# Substitutions in a minibinder against D-aminoacyl-tRNA deacylase

The target was a bacterial D-aminoacyl-tRNA deacylase, an enzyme that removes D-amino acids from mischarged tRNAs. The site centered on a β-strand near its C-terminus and the surrounding loops and short helices.

Target sequence: MIALIQRVASSSVSINNVIKSQTSSLGLLIFLCITKNDSEKDVNILYNKISNFRIFADNQKKMNLSIKDVNGSIMIVSQFTLCGNTDNGRRPSFERAADPTVAKKLYNFFINMFKTNNFIVESGEFGEDMDISLINTGPSTFYFETNEHDK

Starting binder, 93 residues: NLIMVFRGGLQLDIDLRRRDGGDDDVTPAGAARMEALTMRIIMRVASTARKVLARDPNPTEAEMARAVQEYLDSFEREEPGYVADLRVTREPN

The predicted pose of the binder on its target:
Amino acid sequence: MIALIQRVASSSVSINNVIKSQTSSLGLLIFLCITKNDSEKDVNILYNKISNFRIFADNQKKMNLSIKDVNGSIMIVSQFTLCGNTDNGRRPSFERAADPTVAKKLYNFFINMFKTNNFIVESGEFGEDMDISLINTGPSTFYFETNEHDK
Amino acid sequence: NLIMVFRGGLQLDIDLRRRDGGDDDVTPAGAARMEALTMRIIMRVASTARKVLARDPNPTEAEMARAVQEYLDSFEREEPGYVADLRVTREPN
């Protein structure tokens, strides 16, 4: 399971030029891709990593605060291109991506994991073409991958 | 900077910057270029790290650094205007 994370001041998701969801406070934008053989175990691993990762500045400008500590908002969107493999030439392959039905189930489980833990959560629409707008609060990008047994 | 975390808390810190010390994210075109280069690095480094972990589920920091540095050296040859510094550590859990 793969998460690409950006620290944001705001974010929005638009479909067909209509805003479907937005955040207006300091938080995270999470691009999620579900790989084959992922399970709820991978969701738990990512949830614990992301919820506790110290990537927000304290009053001394040191990265000591988590998303919890800043009471930040979270935008979650699906991004199957994170599962891409470019090893076999210039055209990426997506053979690592899970079946869409499994992927949607685990995507919803991931969202619900944050919601049931009292985070402020917004999300895109799984499998839709989305226009994503954000204000990045620094040039910091974070990548987490849980699956260690890719063949 | 870019932070990538893999199995066992193995953490890769990658600092992508211009060799001349300029700042690409000042202009929209520069920001788009930096984003594209960052995504290319993410995808290739992730692929490299998965290959290392497939052979040895508990690699040393030095073994991971050697494999990833081989790619980053090739990246710097293809993109001579940029530098990609690597540090590999183990995340405390």

The binder's first strand paired with the target strand through backbone hydrogen bonds to T141, Y143 and E145. Its first helix lay against target Y143, L82 and G84 and formed salt bridges with target D87 and E145.

Every structure, gain, loss and tie described here was computed, not measured. Each round altered the template, meaning the best binder so far, and was judged against it.

## Round 1: N1W and A54Y

This pair was predicted to weaken binding and was discarded. W1 kept the backbone hydrogen bonds of N1 and added packing against target F142, while position 54 made no lasting contact as either residue. Elsewhere, binder E91 lost its salt bridge to target K49. The extra aromatic contact was evidently not enough.

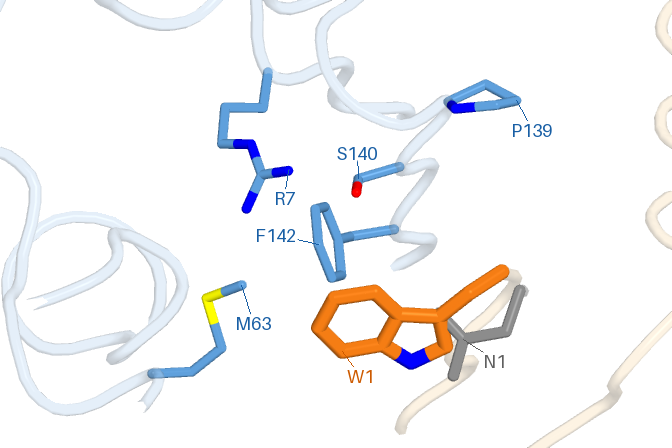
N1W near target P139, S140 and F142, with the old side chain gray, the new one orange and target residues blue. In every panel, a dashed line is a polar contact in that particular model; a bond that most other predictions lack is treated as absent in the text.

## Round 2: V5R and L53D

The variant came out far behind in the prediction. R5 preserved the strand pairing and touched target F53 as well as F144, but binder F6 and R50 stopped packing against target E145. A charge between two phenylalanines may have been costly. D53, although away from the target, could also have destabilized the binder's helix.

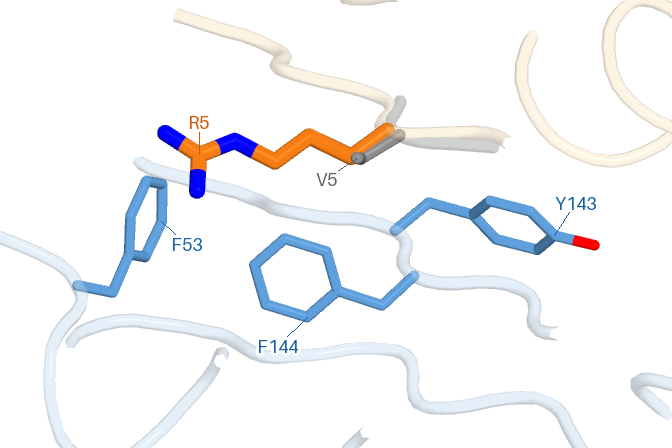
V5R with target F53, Y143 and F144.

## Round 3: I3S and R50H

Together these were predicted to weaken binding greatly, and the complex could not be modelled reliably. In the template, I3 had packed against target F142 and R50 had formed a salt bridge with target E145. Serine offers little hydrophobic surface, and histidine is shorter than arginine and mostly uncharged, so either could have been responsible.

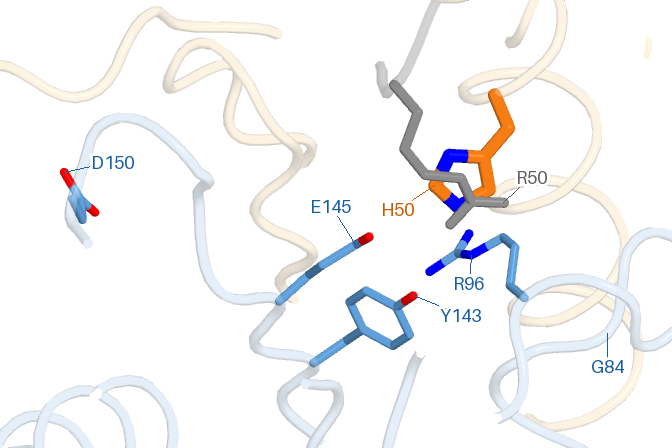
R50H with target R96, Y143 and E145.

## Round 4: R7E

R7E was predicted to strengthen binding and became the template. Arginine had only packed against target H149. Glutamate hydrogen-bonded to that histidine and to the backbone of target N147, packed against target I45 and N147, and made a backbone hydrogen bond with target E145. Binder V5 also reached target F53. The gain probably reflected a closer fit at this end of the paired strands.

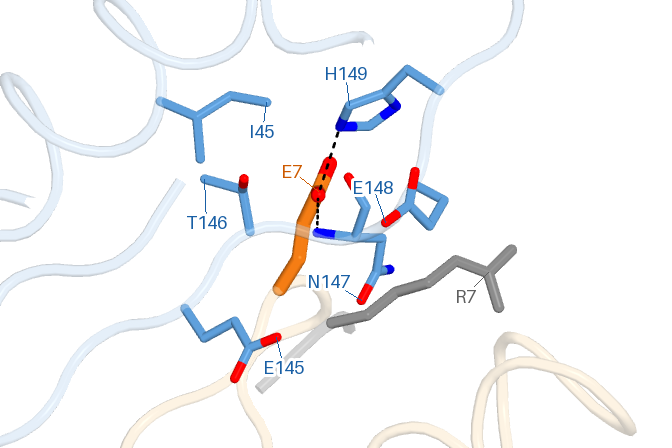
R7E with target I45, E145, N147 and H149.

## Round 5: A46R

This substitution came out behind in the prediction and was set aside. Alanine had simply packed against target Y143, whereas arginine added hydrogen bonds to it and to the backbone of target L82 and G84. However, R46 lay near positive target R96, and binder E7 now approached negative target D150. Binder K51 also lost its salt bridge to target D87. These costs may have outweighed the new bonds.

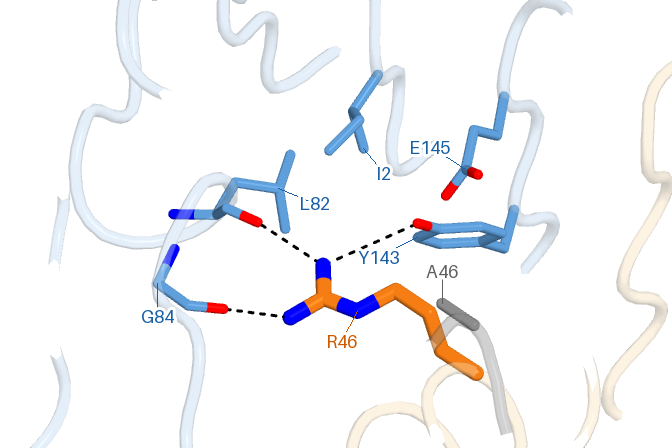
A46R with target L82, G84 and Y143.

## Round 6: D25W

D25W left predicted binding essentially unchanged, so the template stayed. Aspartate had made no persistent contact from this binder loop, while tryptophan packed against target P139. Aromatic rings often stack well on proline, but here the contact brought no clear benefit.

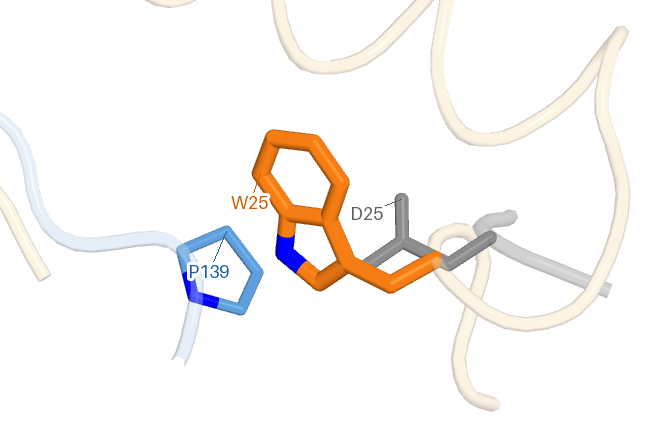
D25W beside target P139.

## Round 7: M4W and F6P

Predicted binding weakened sharply, leaving no dependable model of the complex. Both original residues had packed against target Y143, and F6 against target E145 too. Tryptophan may have been too bulky, while proline restricts the backbone and lacks the amide hydrogen used in strand pairing.

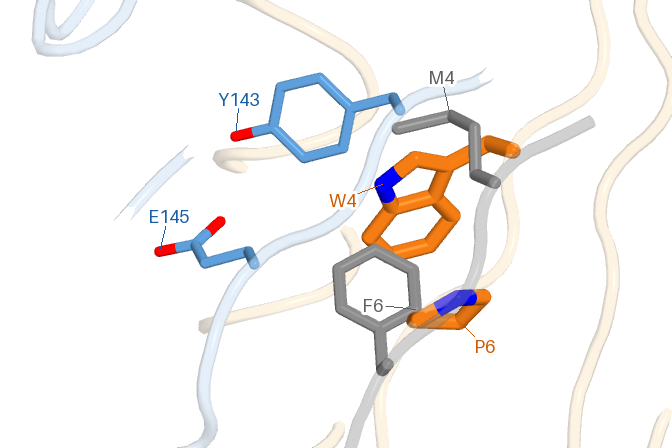
M4W and F6P with target Y143 and E145.

## Round 8: N1L and A46Y

This combination fell far behind in the prediction, and its placement on the target was uncertain. N1 had bonded through its backbone, which leucine could in principle also do. A rigid ring replacing A46 might have crowded target Y143, but neither substitution was tested alone.

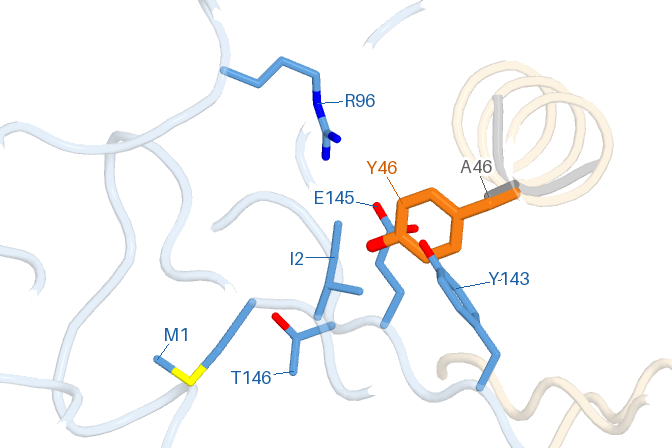
A46Y laid onto the earlier design's pose, near target R96, Y143 and E145.

## Round 9: R44H and R50S

A large weakening of binding was predicted. H44 packed against target T86, which R44 had only grazed. S50 was too short to replace arginine's packing against target R96 and E145, and the salt bridge to E145 disappeared. That loss seemed the likelier cause, even though it also removed a like-charge pairing with R96.

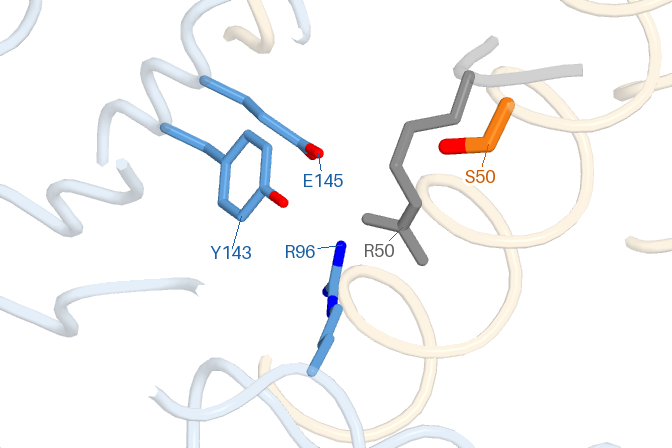
R50S with target R96, Y143 and E145.

## Round 10: E7K and L53R

The prediction put this pair far behind the template. K7 gave up glutamate's hydrogen bonds and only brushed target E145 and T146, while binder V5 lost contact with target F53. R53 gained a salt bridge to target E148, which apparently could not compensate. Much of the fit gained in round 4 had been undone.

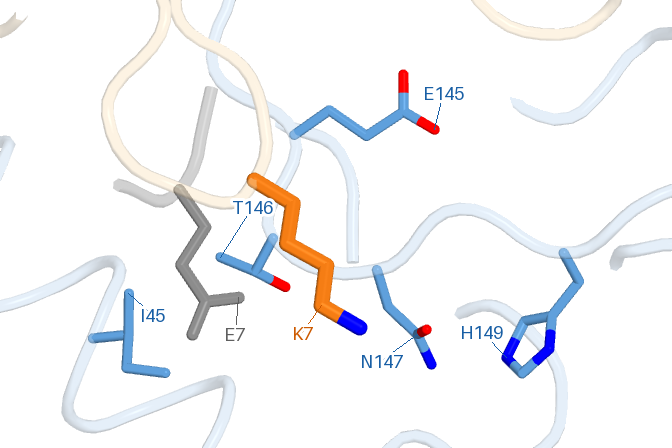
E7K with target E145, T146, N147 and H149.

## Round 11: M39L and A46K

These substitutions were predicted to weaken binding markedly. L39 lost methionine's faint contacts with target L4 and L82. K46 bonded to the backbone of target L82 and G84 but, unlike arginine, made no hydrogen bond to target Y143. The possible liabilities of round 5 returned: K46 sat near target R96, E7 neared target D150, and the K51 salt bridge broke.

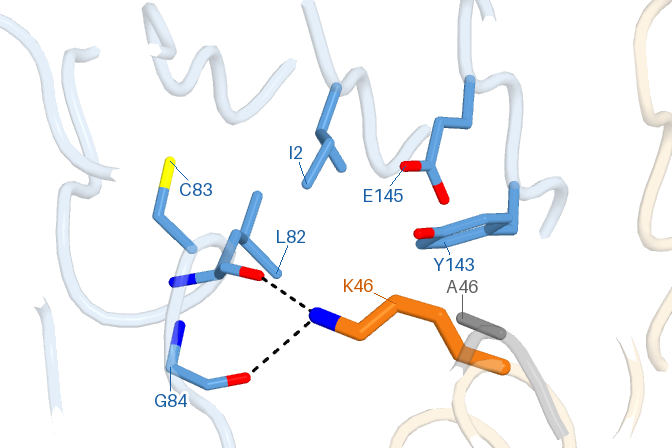
A46K with target L82, G84 and Y143.

## Round 12: V5M and D25W

The pair came out ahead in the prediction, and both substitutions entered the template. M5 kept valine's backbone bonds and its packing partners, target F53 and F144, while W25 again rested on target P139. Because D25W alone had been neutral, methionine probably supplied the gain, alone or in concert with it. Its longer, flexible, nonpolar side chain may have filled the aromatic patch better.

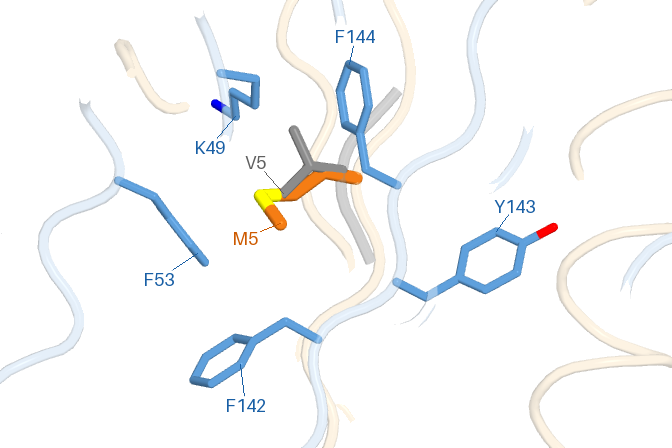
V5M with target F53, F142 and F144.

## Round 13: M4A and R50N

This variant was predicted to bind much more weakly. A4 still touched target Y143, though with a smaller side chain. N50 hydrogen-bonded to target E145 but lost arginine's salt bridge and packing. As in rounds 3 and 9, replacing R50 accompanied a large loss, although always alongside another substitution.

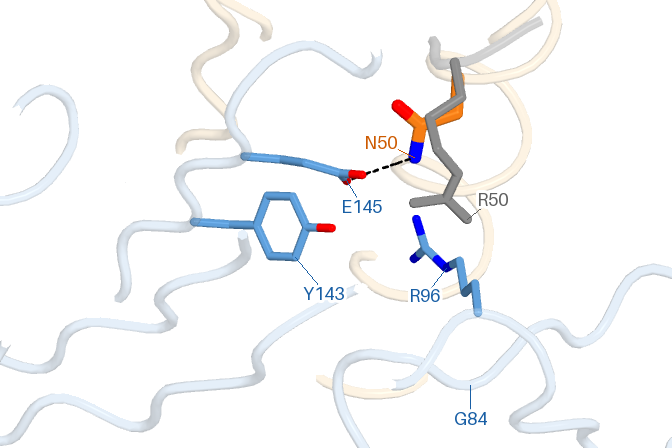
R50N with target R96, Y143 and E145.

## Round 14: E7D and S47M

Here the variant came out behind in the prediction. The shorter D7 still bonded to target N147, but lost the contacts with target I45 and H149 and lay near the like charge of target D150. M47 exchanged serine's hydrogen bond to target D87 for packing against T86 and D87. Either trade could have been unfavorable.

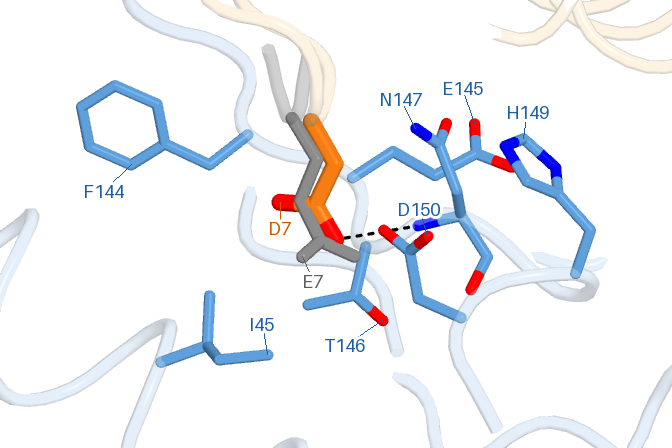
E7D with target I45, N147, H149 and D150.

## Round 15: E7G and A46R

These two were predicted to strengthen binding, and both were carried forward. G7 barely reached the target, while R46 again hydrogen-bonded to target Y143 and the backbone of L82 and G84. Binder I3 gained packing against target F53, and binder P57 against target H149, although K51 again lost its salt bridge.

A46R alone had been unfavorable on an earlier template. This time neither of the accompanying like-charge approaches appeared, so removing glutamate may have let the binder settle in a way that suited arginine. Glycine was never tested alone, and the template had also acquired M5 and W25.

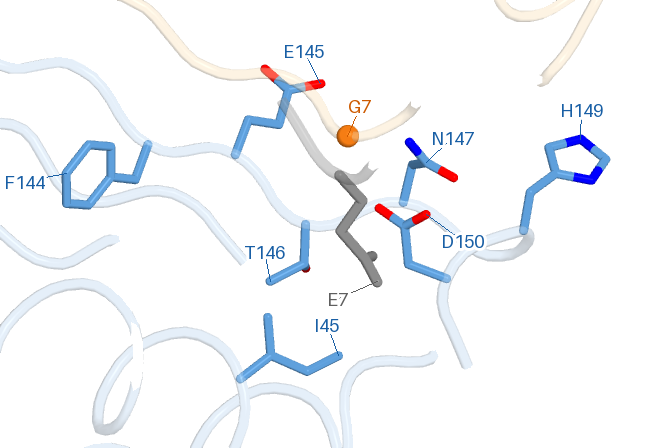
E7G with target E145, N147, H149 and D150.

## Round 16: I3D and F6K

A steep drop in binding was predicted, with no trustworthy pose, and the template was kept. I3 had packed against target F53 and F142, and F6 against target Y143 and E145. Placing charges at both positions probably disrupted the hydrophobic packing around the strand pair.

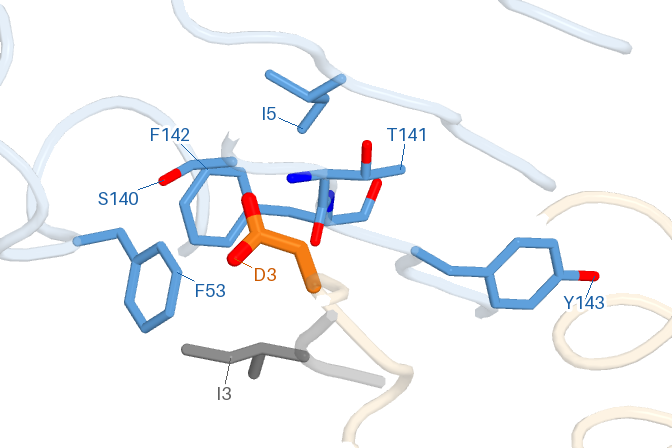
I3D laid onto the earlier design's pose, near target F53, F142 and Y143.

## The final design

The best design was that of round 15, which differed from the start by V5M, R7G, D25W and A46R. It came out far ahead of the starting binder in the prediction, with a confidently modelled interface.

Final sequence: NLIMMFGGGLQLDIDLRRRDGGDDWVTPAGAARMEALTMRIIMRVRSTARKVLARDPNPTEAEMARAVQEYLDSFEREEPGYVADLRVTREPN

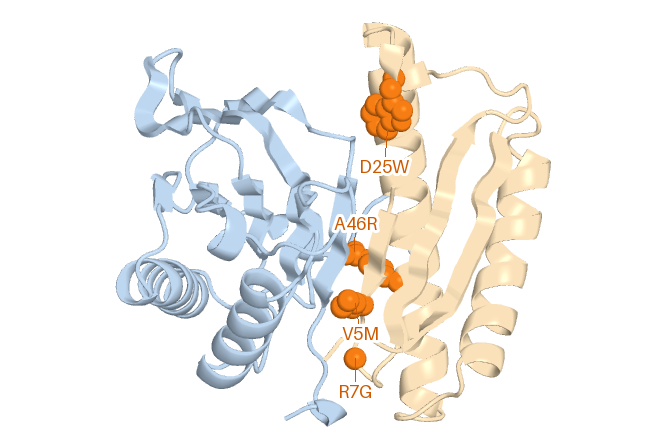
The final complex, with the target pale blue, the binder pale orange and side chains that differ from the start as orange spheres.

## What the target wants from a binder

The predictions favored a binder strand paired with target T141, Y143 and E145 and lined with hydrophobic side chains. Binder I3 and M5 covered target F53, F142 and F144, while M4 and F6 packed against target Y143. Variants that put charge, serine or proline into this stretch all fared much worse, as did those that enlarged or shortened M4, though each carried a second substitution.

On the binder helix, the predictions favored keeping R50 for its salt bridge to target E145, and probably S47 for its hydrogen bond to target D87. Positions 7 and 46 were best chosen together: glutamate at 7 worked with alanine at 46, but the best design combined glycine with an arginine bonded to target L82, G84 and Y143. Peripheral additions, such as W25 on target P139, offered little alone. The predictions argued against crowding acidic side chains near target D150, and against giving up the central strand and helix contacts for new ones at the rim.